# Shaping a minibinder against SoxZ

We start with a 65-residue minibinder sitting against a target, the thiosulfate oxidation carrier complex protein SoxZ from Pleomorphomonadaceae. Every structure and binding effect described here is computed, and none is measured.

Target sequence: MERPRLRLPERVRAGDVVPVRALLMHPMESGLRLGPDGGRVPRRIVYRIACSFEGEPLLVMDLEPGIAANPYVEFAFLARRSGTLTVVYTEDGGAETAVEAFIEVEA

Starting design: MLYVPKGGTKTVTLRFKAYRDVRVDLTFPVVDDDGNEEKREVTVDLAANSEKEVRLRLRVARRRR

A model of the two together, with the target as the first chain:
């Protein structure tokens, strides 16, 4: 699984809404596609995206087959203090990949 | 054996669980069984400790060869 990318502000004021863009380069193979020899290509999707801030959960998204390759998610949350945002992608079979970014919150 | 006629619809389900107030804005292409892409957008406002399910309906194109 390739490494995810995050984009978010480096610095905000306390109480600002922090926009986050998260992209993972991933085939998101549905399990319904036929390969050249007529056999089904095995399913391989990211089925969960979990976001946390300073170890505290923010948001969990569960995905099903049908989401296209290279899933792209934007979300926004309120930041009350400086800290590290962590986004974890979980694919079929339970493999995880994570990306983190620090945001400075000015009082 | 059940047949689903070509040209029907396909549903993709997304589930969200929020632990804090969040807004989620998803913009993504979805691909039907024929490989056609359809761009879909979903905006969801979630209160802390809430869950929401969103179903996206896709049109399945008739396959020709």
């Amino acid at each position: 699984m390739e490494r995810p990318r995050l984009r978010l502000p480096e610095r905000v004021r306390a109480g600002d809404v922090v926009p986050v863009r998260a992209l993972l380069m991933h085939p998101m193979e549905s399990g319904l596609r036929l390969g050249p020899d007529g056999g089904r290509v095995p399913r391989r999707i990211v089925y969960r995206i979990a976001c946390s801030f300073e170890g505290e959960p923010l948001l969990v998204m569960d995905l099903e087959p049908g989401i296209a390759a290279n899933p792209y998610v934007e979300f926004a949350f309120l930041a009350r203090r400086s800290g590290t945002l962590t986004v974890v992608y979980t694919e079929d079979g339970g493999a995880e990949t994570a990306v983190e970014a620090f945001i400075e919150v000015e009082a | 054996m059940l047949y689903v006629p070509k040209g029907g619809t396909k549903t993709v389900t997304l589930r969200f669980k929020a632990y804090r107030d969040v807004r989620v804005d998803l913009t993504f292409p979805v691909v039907d069984d024929d490989g056609n892409e359809e761009k879909r957008e979903v905006t969801v406002d979630l209160a802390a400790n809430s869950e929401k399910e969103v179903r996206l309906r896709l049109r399945v194109a008739r396959r020709r060869r």

The binder holds the target with two strands. On the first, binder Arg15 and Lys17 pair backbone to backbone with target Asp62 and Val60, and Tyr19, in the following loop, pairs with target Leu58. On the second, binder Arg23 and Asp25 pair with target Ala76 and Glu74. Binder Leu14, Phe16 and Val24 rest on target Leu63, Met61 and Leu59, respectively.

Each step changes a few binder residues and is compared with the baseline, the best design so far.

## Arg15Lys, Tyr19Met, Val30Ser

Arg15Lys, Tyr19Met and Val30Ser are predicted to impair binding severely, leaving no reliable pose. In the baseline, Arg15 forms a salt bridge with target Glu64, Tyr19 covers target Pro57 and Leu58, and Val30 has no lasting contact. Lysine keeps the charge, so losing the tyrosine's broad ring is a plausible cause, though untested alone.

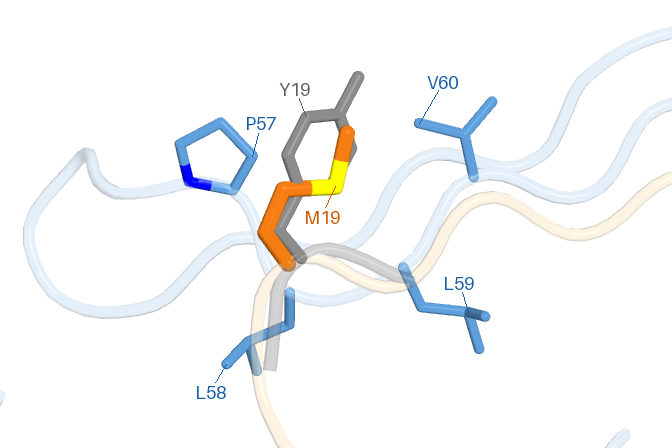
Tyr19Met beside target Pro57, Leu58, Leu59 and Val60, with the old side chain gray, the new one orange and target residues blue. These views use one predicted model apiece and draw its polar contacts as dashes; the text follows the consensus of the predictions, so the two can differ.

## Arg15Asp, Asp25His, Pro29Ile

With Arg15Asp, Asp25His and Pro29Ile, the modelled interaction gets weaker. Position 15 keeps its backbone bond but loses the salt bridge, and now places an acid near target Asp62 and Glu64. That may outweigh removing the acid at 25, beside target Glu74. Isoleucine takes over proline's contact with target Ala68, while binder Val12 loses target Ile67.

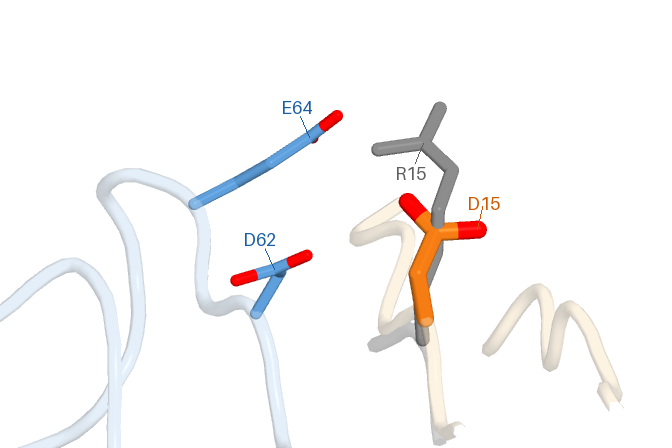
Arg15Asp with target Asp62 and Glu64.

## Met1Gly, Arg20Gln

Met1Gly and Arg20Gln are expected to enhance affinity, and become the baseline. In the loop, position 20 gives up a salt bridge with target Glu56, stays against target Leu58, and gains a hydrogen bond to the backbone of target Leu78. Gly1 only grazes target Ala69, so the glutamine's amide looks the likelier contributor.

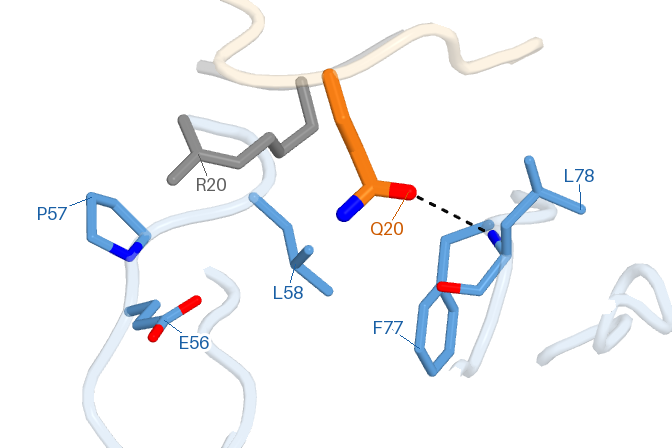
Arg20Gln among target Glu56, Leu58, Phe77 and Leu78.

## Val22Leu, Asp25Leu

Val22Leu and Asp25Leu, both on the second strand, are predicted to stabilize the complex, and we carry them forward. Valine only brushed the target, whereas the longer leucine settles against target Leu59 and Phe77. Leu25 keeps the backbone bond to target Glu74 and replaces a like-charge pairing with packing. Either could help. Binder Gln20 also gains packing on target Leu78, although binder Arg23 loses its backbone bond to target Ala76.

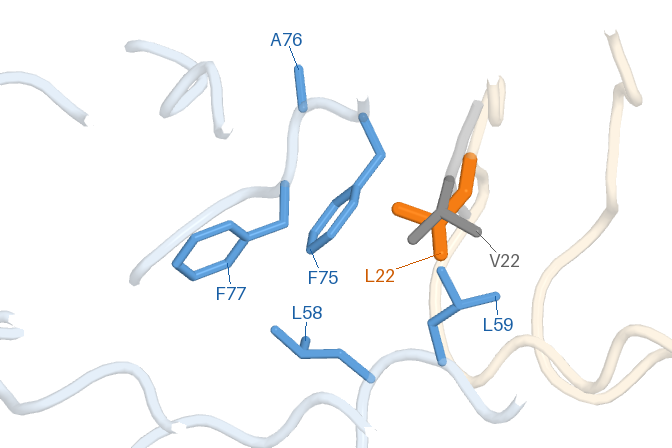
Val22Leu near target Leu59, Phe75, Ala76 and Phe77.

## Phe16Val, Tyr19Leu, Thr27Met

Phe16Val, Tyr19Leu and Thr27Met are predicted to destabilize the complex greatly, and no dependable pose emerges. We have removed the rings that lay on target Met61, Pro57 and Leu58, along with a threonine that pairs with and leans on target Tyr72. Smaller side chains may cover this surface poorly, but we cannot apportion the loss.

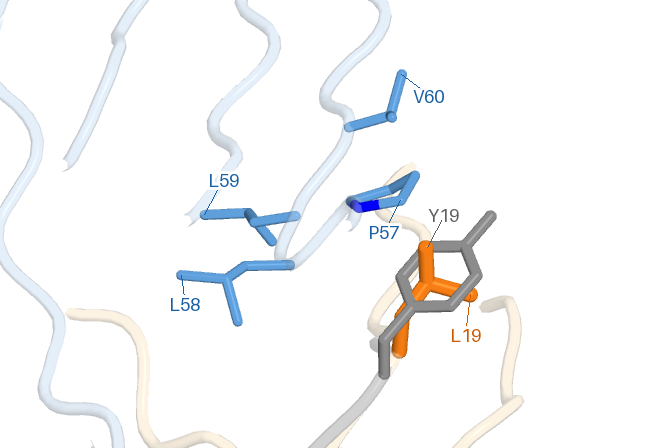
Tyr19Leu beside target Pro57, Leu58, Leu59 and Val60.

## Leu2Phe, Leu14Ser, Phe16Leu

The design with Leu2Phe, Leu14Ser and Phe16Leu is predicted to bind far more weakly. Small, polar Ser14 hardly reaches target Leu63, and Leu16 lies on target Leu59 instead of Met61. Phe2 loses the light touch its predecessor had. The likeliest explanation is thinner hydrophobic packing along the first strand.

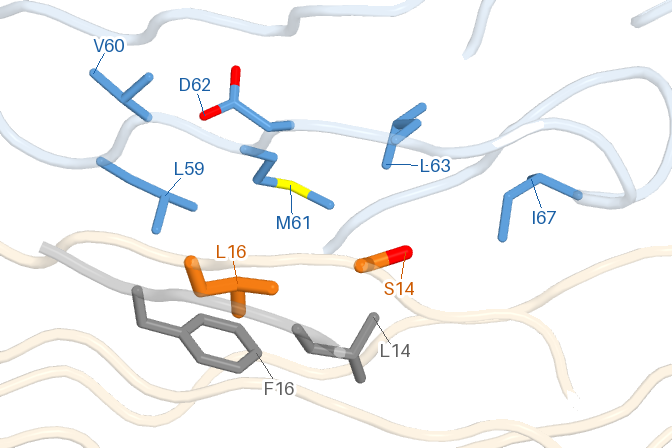
Phe16Leu and Leu14Ser with target Leu59, Met61, Leu63 and Ile67.

## Gln20Asp, Leu22Gly

Gln20Asp and Leu22Gly are expected to reduce affinity sharply, with no trustworthy placement of the binder. Glycine has no side chain to offer target Leu59 and Phe77. Aspartate, unlike glutamine, cannot donate a side-chain hydrogen bond toward target Leu78. Both changes plausibly undermine the same end of the interface.

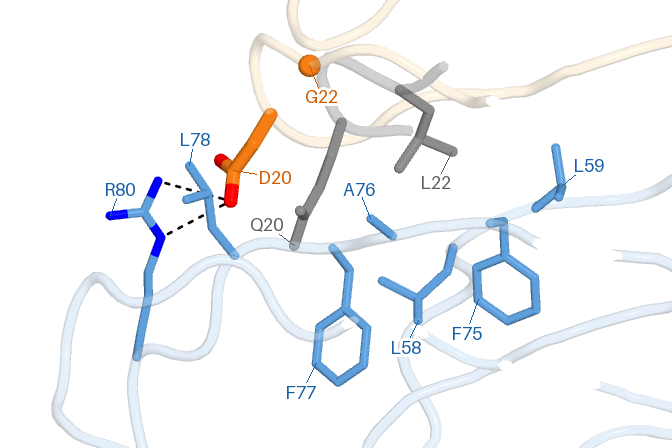
Gln20Asp and Leu22Gly near target Leu58, Leu59, Phe77 and Leu78.

## Thr11Asn, Gln20Arg, Leu22Val

Thr11Asn, Gln20Arg and Leu22Val are predicted to impair binding. Two of these restore starting residues. The salt bridge to target Glu56 returns, as does binder Arg23's backbone bond, but the hydrogen bond to target Leu78 and the close packing at 22 disappear. Asn11 loses only a faint contact. Apparently the recovered bonds do not repay those losses.

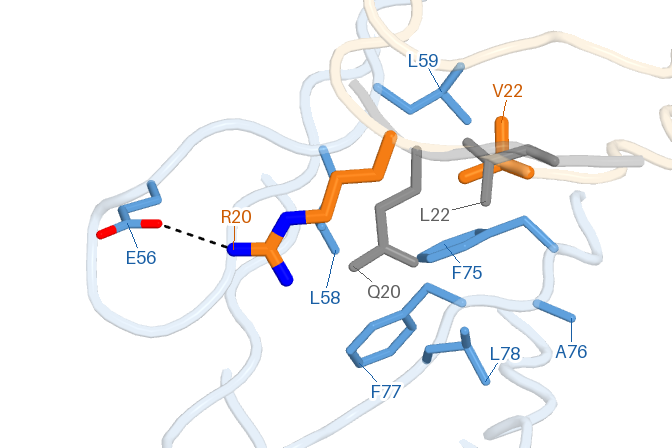
Gln20Arg and Leu22Val with target Glu56, Leu59, Phe77 and Leu78.

## Tyr19Leu, Val24Ala, Leu26Trp

After Tyr19Leu, Val24Ala and Leu26Trp, the modelled interaction gets much weaker and the pose is uncertain. The ring at 19 is gone again, and alanine offers target Leu59 less than valine does. Tryptophan may crowd the space near target Leu63 and Val73, which leucine only skims. Without a pose, these remain guesses.

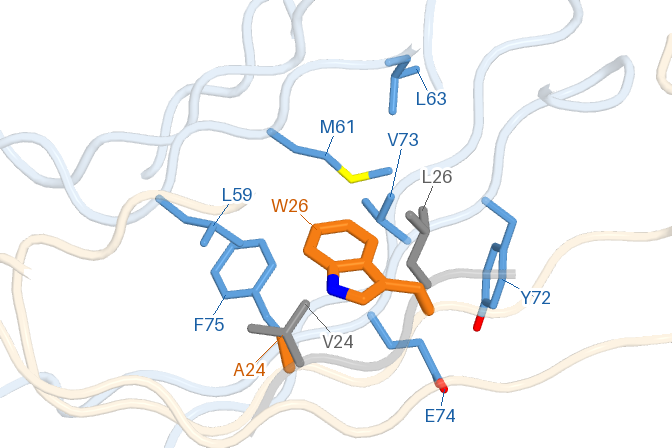
Leu26Trp and Val24Ala among target Leu59, Met61, Leu63 and Val73.

## Phe16Val, Gln20Met

Phe16Val with Gln20Met is predicted to destabilize the complex substantially. Val16 still reaches target Met61, but with a smaller side chain. Met20 lies against target Leu58 and Phe77 and loses the hydrogen bond to target Leu78. Binder Thr13 and Thr27 also lose backbone pairing with target Glu64 and Tyr72, suggesting that both strands sit less well.

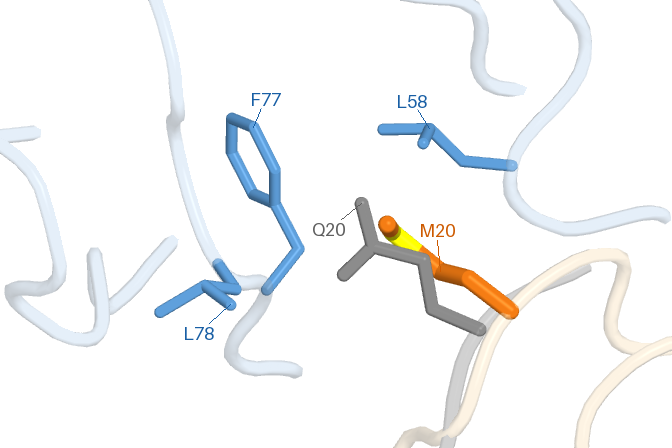
Gln20Met beside target Leu58, Phe77 and Leu78.

## Pro5Lys, Thr13Pro, Leu22Val

Pro5Lys, Thr13Pro and Leu22Val give a design predicted to bind more weakly. Proline has no backbone NH, and position 13 trades its strand pairing with target Glu64 for simple packing. Val22 again falls short of target Leu59 and Phe77. Both are plausible costs, while position 5 makes no lasting contact either way.

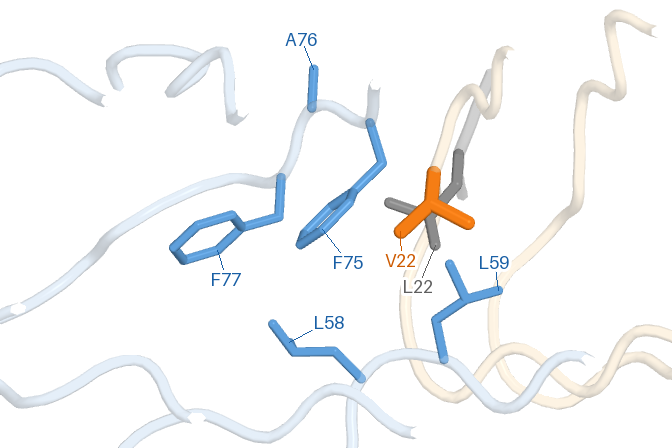
Leu22Val near target Leu59, Phe75, Ala76 and Phe77.

## Leu22Met, Asn36Arg

Leu22Met and Asn36Arg leave predicted binding about the same, so the baseline stands. Methionine keeps target Leu59 and exchanges target Phe77 for Phe75, while binder Gln20 picks up Phe77. Position 36 stays clear of the target. A second long hydrophobic side chain seems to serve at 22.

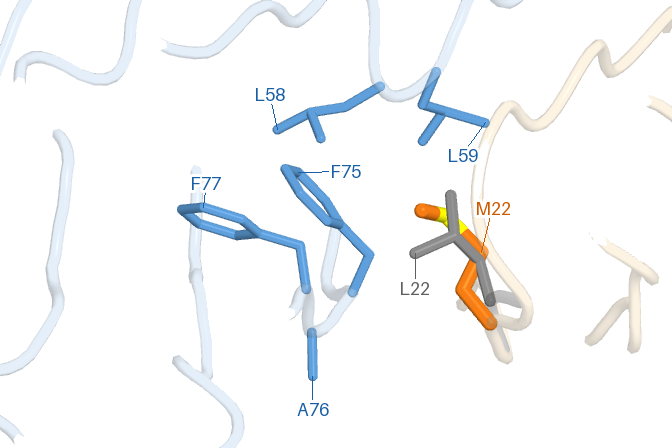
Leu22Met near target Leu59, Phe75 and Phe77.

## Arg15Asn, Phe28Leu

With Arg15Asn and Phe28Leu, expected affinity hardly moves, and neither is kept. Asn15 preserves the backbone bond to target Asp62, the arginine's only steady contact in this baseline. Leu28 gives up packing on target Ile67 and merely brushes target Ala68 and Pro71, so that ring appears dispensable here.

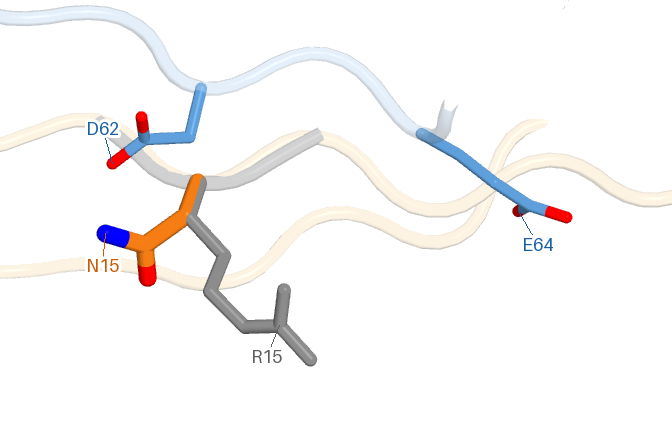
Arg15Asn with target Asp62 and Glu64.

## Leu2Thr, Val12Leu

Leu2Thr and Val12Leu leave the modelled interaction essentially unchanged, and we keep the baseline. Position 12 shifts its packing from target Pro65 to Ile67, and position 2 still only skims that loop. This edge seems to accept alternative contacts.

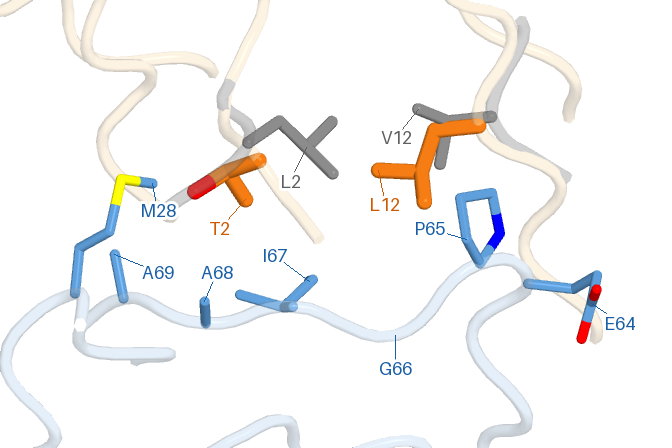
Val12Leu and Leu2Thr along target Pro65, Gly66, Ile67 and Ala68.

## Leu14Tyr, Ala18Phe, Leu26Ile

Leu14Tyr, Ala18Phe and Leu26Ile are predicted to impair binding heavily, and the binder finds no convincing pose. Large rings replace a leucine resting on target Leu63 and an alanine just touching target Leu58. Crowding is a reasonable guess, though the altered branching at 26 could also matter.

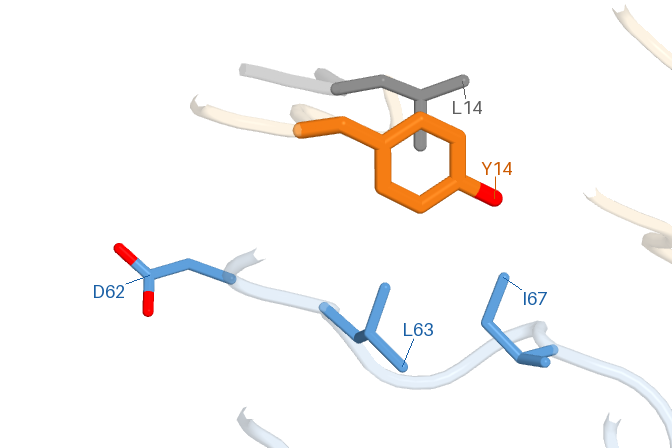
Leu14Tyr beside target Asp62, Leu63 and Ile67.

## Thr13Ala, Arg15Ile

Thr13Ala and Arg15Ile are predicted to make little difference to binding, and are not retained. Both positions keep their backbone pairing, with target Glu64 and Asp62 respectively. Here the main chain seems to matter more than the side chains.

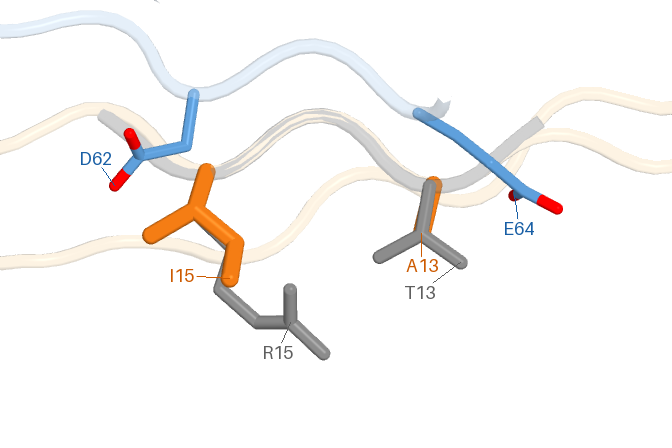
Thr13Ala and Arg15Ile with target Asp62 and Glu64.

## Gln20Asn, Leu46Ile

Gln20Asn and Leu46Ile are expected to reduce affinity greatly. Asparagine keeps the amide but is one carbon shorter. It loses target Leu78 and scarcely meets target Leu58, while binder Leu22 loses target Phe77. Position 46, on the third strand, gives up only a glancing contact with target Leu59, so reach at 20 is the likelier explanation.

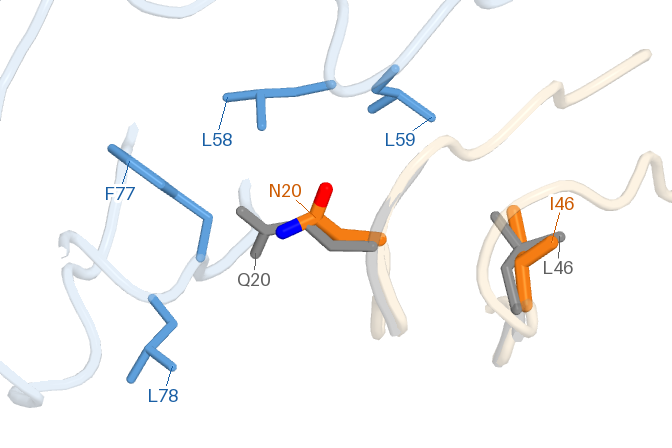
Gln20Asn and Leu46Ile near target Leu58, Leu59, Phe77 and Leu78.

## Lys17Arg, Glu38Gln, Leu58Ile

Lys17Arg, Glu38Gln and Leu58Ile are predicted to improve binding, and are kept. Arg17 makes the same backbone bond to target Val60 as lysine, and binder positions 38 and 58 have no steady target contact before or after. The contacts do not explain this gain.

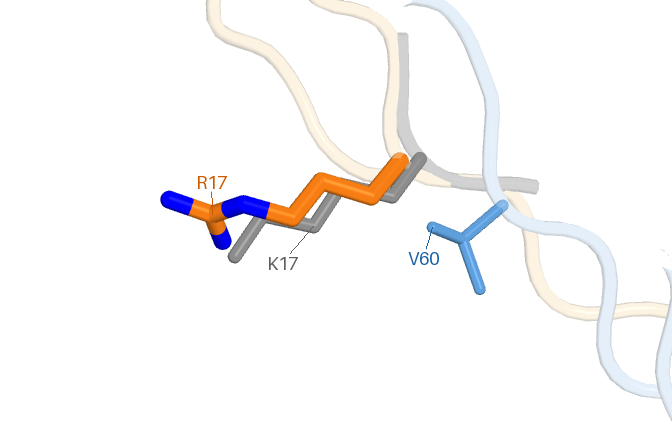
Lys17Arg beside target Val60.

## The resulting design

The best design carries Met1Gly, Lys17Arg, Arg20Gln, Val22Leu, Asp25Leu, Glu38Gln and Leu58Ile. It is predicted to bind far more tightly than the start, with a confidently modelled interface.

Final design: GLYVPKGGTKTVTLRFRAYQDLRVLLTFPVVDDDGNEQKREVTVDLAANSEKEVRLRIRVARRRR

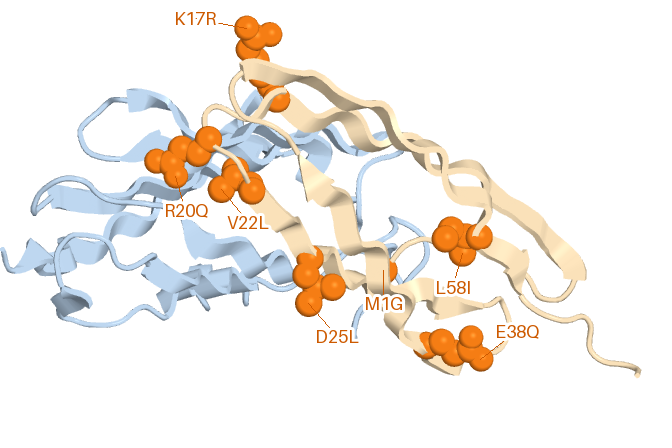
The whole final complex, with the target pale blue, the binder pale orange and side chains that differ from the start as orange spheres.

## What SoxZ asks of a binder

The predictions favor backbone pairing along two target strands. Binder positions 13, 15, 17 and 19 meet target Glu64, Asp62, Val60 and Leu58, and binder positions 25 and 27 meet target Glu74 and Tyr72. Side chains at 13 and 15 can vary, though proline at 13 and an acid at 15 appear only in weaker predictions.

They also favor well-fitted hydrophobic side chains: binder Leu14 on target Leu63, Phe16 on target Met61, Tyr19 on target Pro57 and Leu58, and Val24 on target Leu59. Every design replacing one of these is predicted to bind far more weakly, although other changes always come along.

At binder position 20, the preference is glutamine, long enough to hydrogen-bond to the backbone of target Leu78. At 22 it is leucine or methionine, reaching target Leu59 and a nearby phenylalanine, and at 25 the favored design has leucine instead of an acid beside target Glu74. Positions 2, 12 and 28 look more forgiving. On these predictions, avoid shortening the side chains at 20 and 22, removing the rings at 16 and 19, or putting a much smaller or bulkier residue at 14.